Mutating a minibinder against shikimate kinase

The target was shikimate kinase from an unclassified member of the Syntrophobacteraceae, an enzyme that phosphorylates shikimate on the way to the aromatic amino acids. The site was a largely helical surface with adjoining loops, where small and aliphatic side chains lay among several arginines.

Target sequence: MSPGQSNNGVSTLGPPDADAVADAVTRRLDGLEEEPVRIALIGFRATGKSTVGRILAGLLEFSFVDMDERLVAGFGESIERYVKRCGWPAFRRAEAELLLALRDRDRQVVAGGGGLVLAPANRALLRRHFQVVWLDAGAATVLDRLHRDPRTGAFRPALTDLAPDAEVEALLREREPLYRQTAHLQVDTRHSDPDQLARRIHDWVRSEAAAGDRR

The starting design was a helical minibinder of 90 residues: MEEFFEELEEEFEEILKDLIKEYKEEFKLFRPELARRFVQEFSIDSFVDYLLEYDDPEERKEMIKAYAELAERRYERFEELLEEFEEEEE

Nothing here was measured, and all structures and effects on binding are predictions. Each trial made one mutation in the template, meaning the best design up to that point, and was compared with it.

As for Phe30Tyr, the first trial, the binder was predicted to end up binding far worse. Phe30, in the binder's first helix, had rested against target Ala96, whereas the tyrosine variant could not be placed on the target with confidence. Tyrosine adds only a hydroxyl, so the likely explanation was that this nonpolar spot offered neither room nor a partner for it. Phe30 was kept.

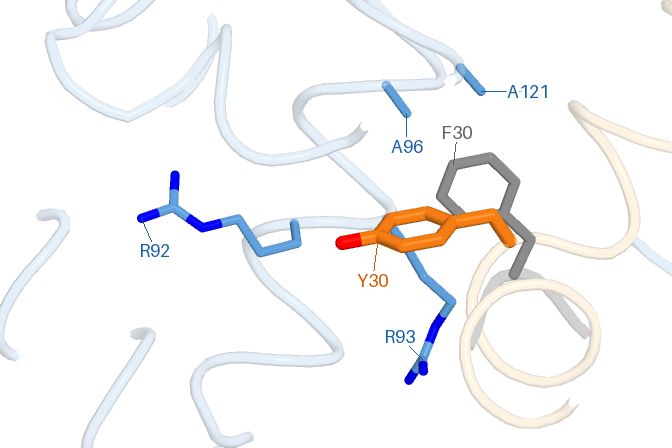
Phe30Tyr, laid onto the earlier pose, near target Arg92, Arg93, Ala96 and Ala121, with the old side chain in gray, the new one in orange and target residues in blue. These views use one predicted model apiece and draw its polar contacts as dashes; the description keeps to bonds found in a majority of the models.

When Val48Leu was introduced, the modelled complex was much weaker. Val48, in the second helix, had lain against target Arg28, and with leucine no reliable binding arrangement emerged. Leucine is just as nonpolar but reaches farther, and it may have crowded the target helix. The mutation was dropped.

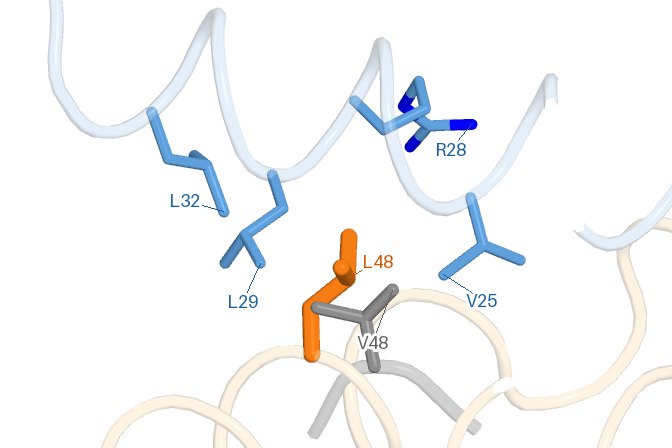
Val48Leu beside target Val25, Arg28, Leu29 and Leu32.

With Glu41Gln, the complex was expected to be far less stable. Glu41, also in the second helix, had formed salt bridges with target Arg28 and Arg103 and touched Leu100. The variant's position on the target was uncertain. Since glutamine preserves the shape and removes the charge, the arginines probably needed an anion between them. Glu41 stayed.

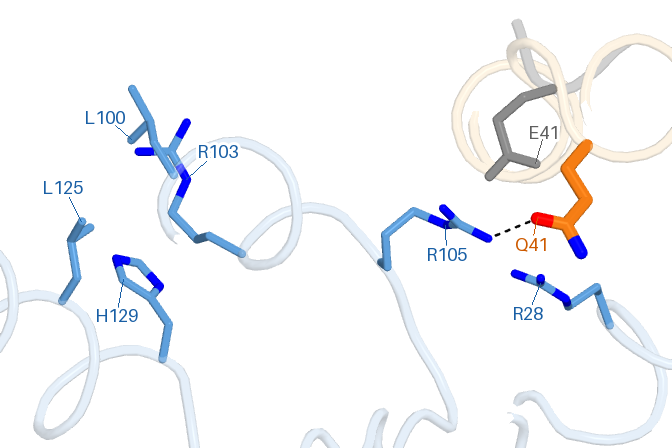
Glu41Gln among target residues including Arg28, Leu100 and Arg103.

If the binder took on Tyr67Asn, its predicted engagement with the target was severely impaired. The ring of Tyr67, in the third helix, had covered target Val21 and Val25, while the asparagine variant found no dependable fit. A short, polar amide was presumably a poor cover for these valines, and the template kept its tyrosine.

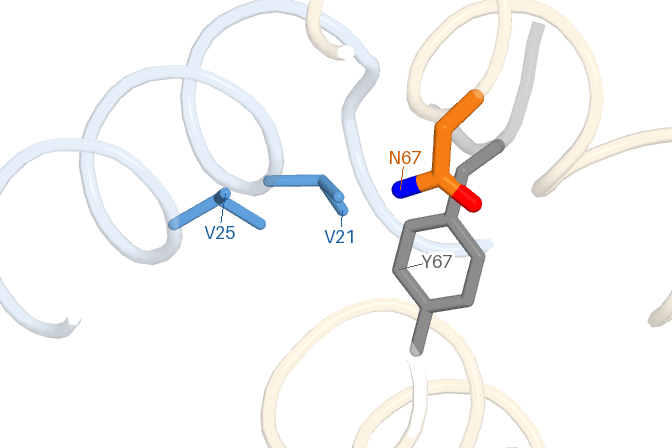
Tyr67Asn opposite target Val21 and Val25.

Our calculations indicated that Arg37Gln strongly disfavored complex formation. Arg37, in the second helix, had leaned on target Leu100, and the glutamine variant gave no trustworthy model of the complex. Glutamine is shorter and uncharged, so it may have lost both reach across the leucine and attraction to nearby target Glu97. It was not adopted.

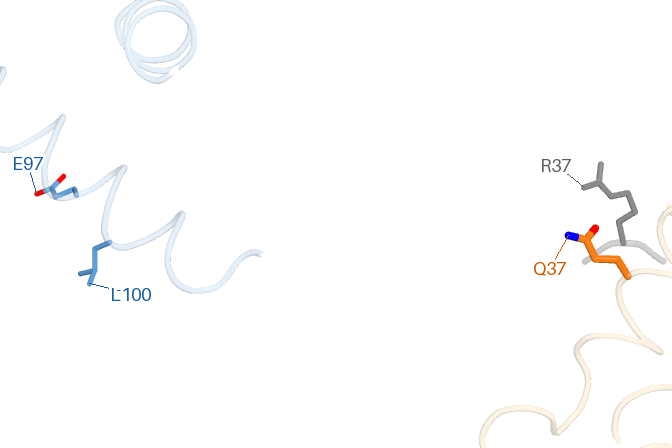
Arg37Gln near target Glu97 and Leu100.

As for Arg37Phe, the computed binding was likewise far worse. A phenyl ring might have been expected to replace the arginine's contact with target Leu100, but the binder again lacked a well-defined placement. With both a polar and an aromatic substitute faring badly, the position seemed to call for arginine's long, flexible chain, its positive charge, or both. Arg37 remained.

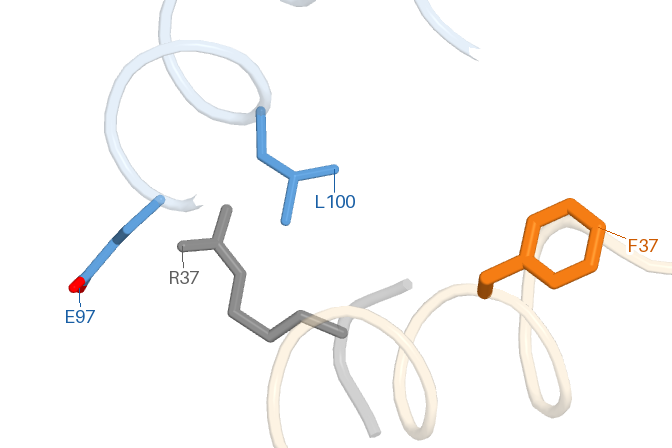
Arg37Phe, laid onto the earlier pose, near target Glu97 and Leu100.

When Leu34Ile was introduced, the predicted complex was much weaker. Leu34, early in the second helix, had nestled against target Arg93 and Glu97, and the isoleucine variant could not be positioned reliably. The two residues are isomers, which pointed to shape as the cause: branching next to the backbone may have spoiled the fit or strained the helix. Leucine was retained.

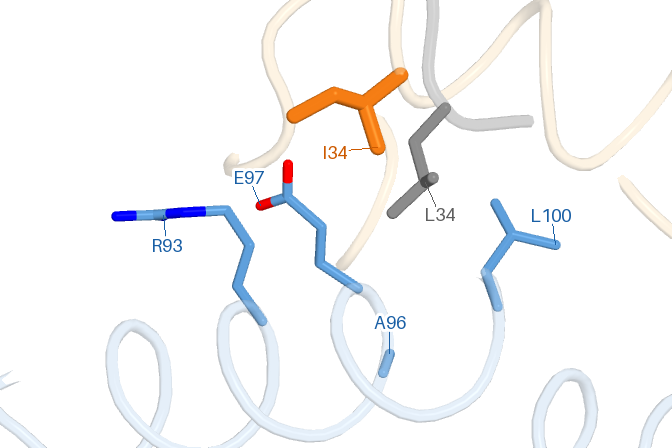
Leu34Ile facing target Arg93, Ala96, Glu97 and Leu100.

With Phe12Ser, the complex was expected to be more stable. Neither residue at this position in the first helix made lasting contact with the target. Elsewhere, however, binder Arg37 gained a salt bridge to target Glu97. Removing the bulky ring may have let the binder's helices settle differently, although the contacts did not show how the effect travelled. The Phe12Ser variant became the template.

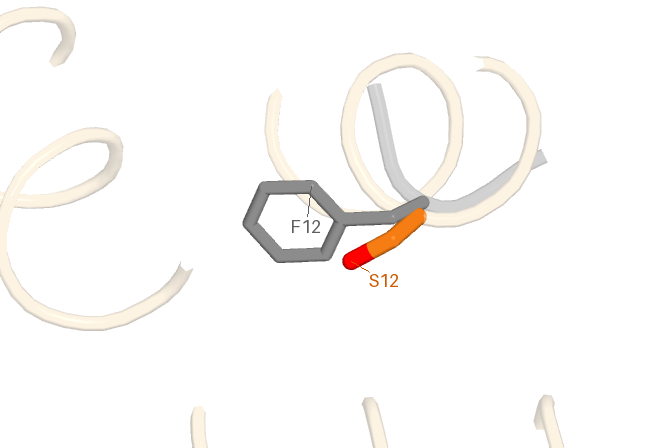
Phe12Ser, with no target residue close enough to be drawn.

If the binder took on Pro32Glu, its modelled engagement was badly impaired. Pro32 had no persistent contact with the target, yet without it the binding arrangement became uncertain, so the contacts offered no explanation. Proline sat at the start of the second helix, where its rigid backbone may have set the turn from the first. The template kept Pro32.

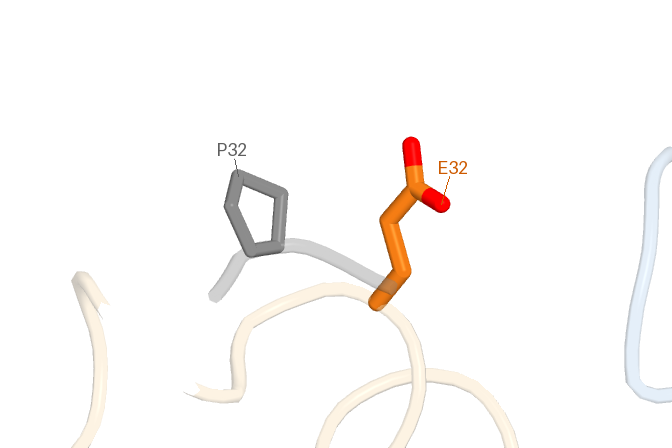
Pro32Glu, laid onto the earlier pose, with no target residue near enough to be shown.

Our calculations indicated that Ile64Val was roughly neutral toward complex formation. Ile64, in the third helix, had touched target Ala22 and Val25, and valine did the same. The smaller branched side chain apparently still covered this nonpolar patch well enough. With no clear gain, Ile64 stayed.

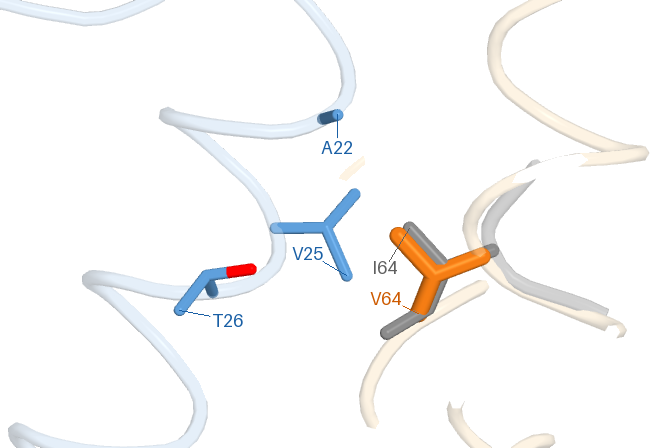
Ile64Val against target Ala22, Val25 and Thr26.

As for Gln40Glu, the binder was predicted to bind about as well as before. In the template, Gln40 of the second helix lay against target Val10, whereas glutamate lay against Pro16 in the same N-terminal stretch. Neither formed a salt bridge or hydrogen bond with the target, which may be why charge mattered so little here. The mutation was not carried forward.

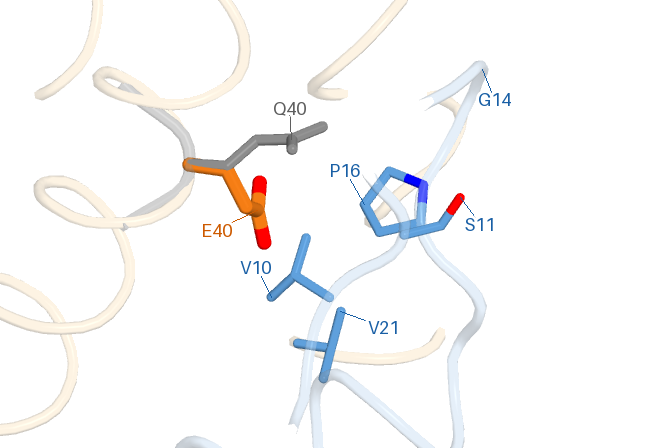
Gln40Glu near target Val10, Ser11, Gly14, Pro16 and Val21.

When Leu29Ala was introduced, the computed complex was essentially no different. Binder Leu29, near the end of the first helix, had touched target Pro89 and hydrogen-bonded through its backbone to Arg93. Alanine gave up the proline contact but kept the hydrogen bond, suggesting that the side chain contributed little. Target Pro16 also exchanged its contact with binder Tyr75 for one with Gln40. The template was unchanged.

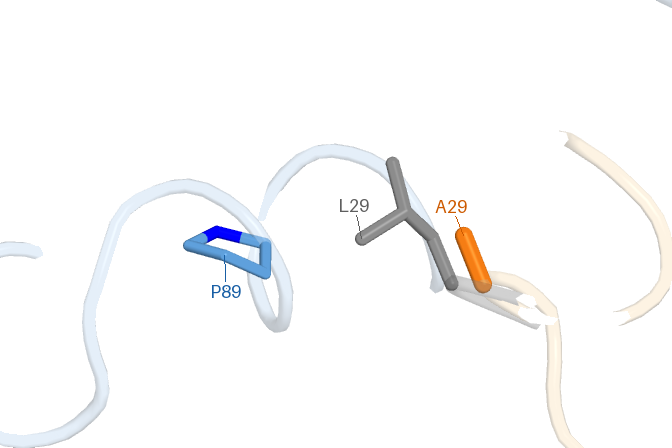
Leu29Ala beside target Pro89.

With Glu26Asp, the complex was expected to be more stable. Like the glutamate, the aspartate in the first helix sat against target Pro120 and Ala121 and hydrogen-bonded to the Ala121 backbone. Farther away, binder Gln40 met target Pro16 and binder Glu72 met Pro15, while binder Tyr75 lost touch with Pro16. The local contacts did not explain the gain, though a shorter side chain may hold the same hydrogen bond at less cost in flexibility. The template now carried Phe12Ser and Glu26Asp.

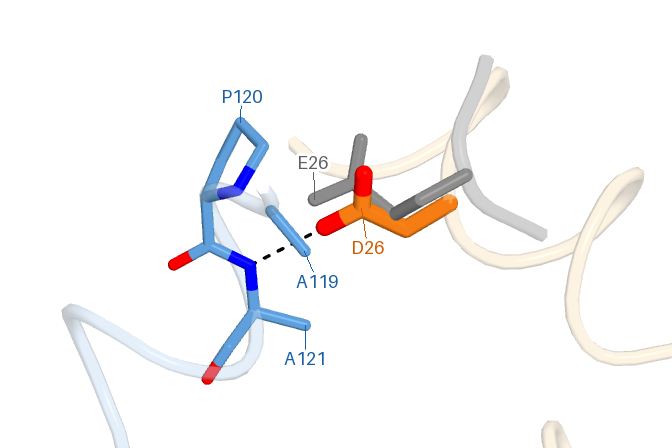
Glu26Asp next to target Ala119, Pro120 and Ala121.

If the binder took on Asp45Asn, its predicted engagement was greatly impaired. Asp45, in the second helix, had formed salt bridges with target Arg28 and Arg128, a backbone hydrogen bond to Arg128 and a hydrogen bond to His129. Asparagine kept none of these and merely rested against target Arg103. As at position 41, the negative charge appeared to anchor the binder among the arginines. Asp45 was kept.

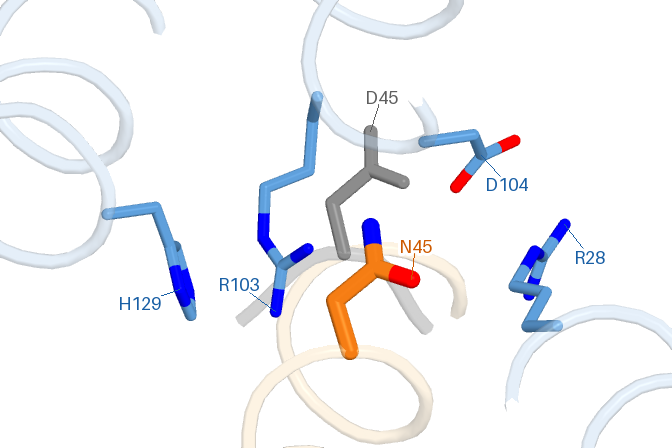
Asp45Asn, with the old binder laid onto the new pose, near target Arg28, Arg103, Asp104 and His129.

Our calculations indicated that Ala68Gly had little effect on complex formation. The methyl group of Ala68, in the third helix, had fitted against target Ala18, Val21 and Ala22, which glycine only grazed. Binder Val48 shifted from target Val25 to Arg28, and binder Glu41 was no longer close to the like-charged target Asp104. These adjustments may have offset the lost packing, or the methyl may have mattered little. The mutation was not adopted.

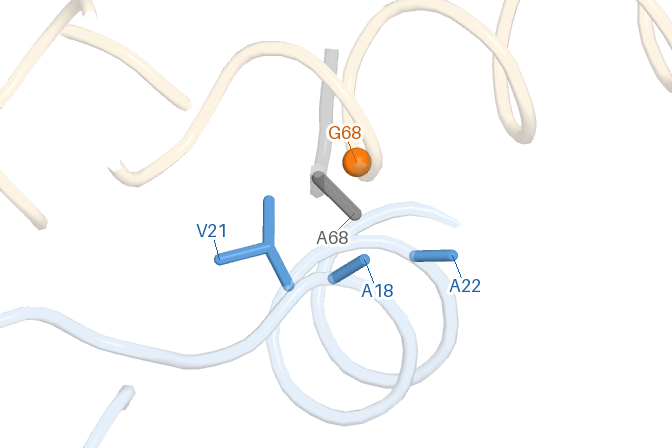
Ala68Gly opposite target Ala18, Val21 and Ala22.

The best design overall combined Phe12Ser and Glu26Asp. It was predicted to bind better than the starting design, and its interface was modelled with confidence.

Final sequence: MEEFFEELEEESEEILKDLIKEYKEDFKLFRPELARRFVQEFSIDSFVDYLLEYDDPEERKEMIKAYAELAERRYERFEELLEEFEEEEE

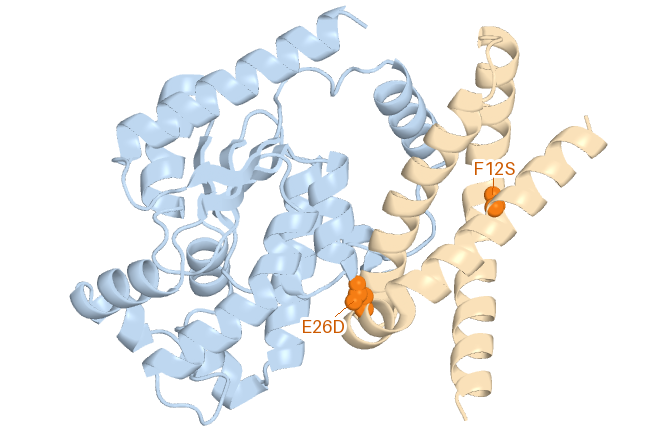
The final complex, with the target in pale blue, the binder in pale orange and the side chains of Ser12 and Asp26 as orange spheres.

For this target, the predictions favored acidic side chains at binder positions 41 and 45, facing target Arg28, Arg103 and Arg128, and arginine at 37, across Leu100 and paired with Glu97. They also favored closely fitted packing: Phe30 and Leu34 around target Ala96, and Val48 and Tyr67 along the target helix bearing Val21 and Val25. Binder Phe38 and Phe42 covered target Ala121 and Leu125, but were never varied. Aspartate was preferred to glutamate at binder position 26, and away from the interface, serine at 12 and proline at 32 were the favored choices.

Binder positions 29, 64 and 68 accepted smaller residues, and 40 accepted a negative charge, all without predicted benefit. The changes to avoid were neutralizing Glu41 or Asp45, replacing Arg37 or Pro32, swapping Tyr67 for a small polar residue, and adding bulk or moving a branch at positions 30, 34 and 48, where even conservative mutations carried a large predicted cost.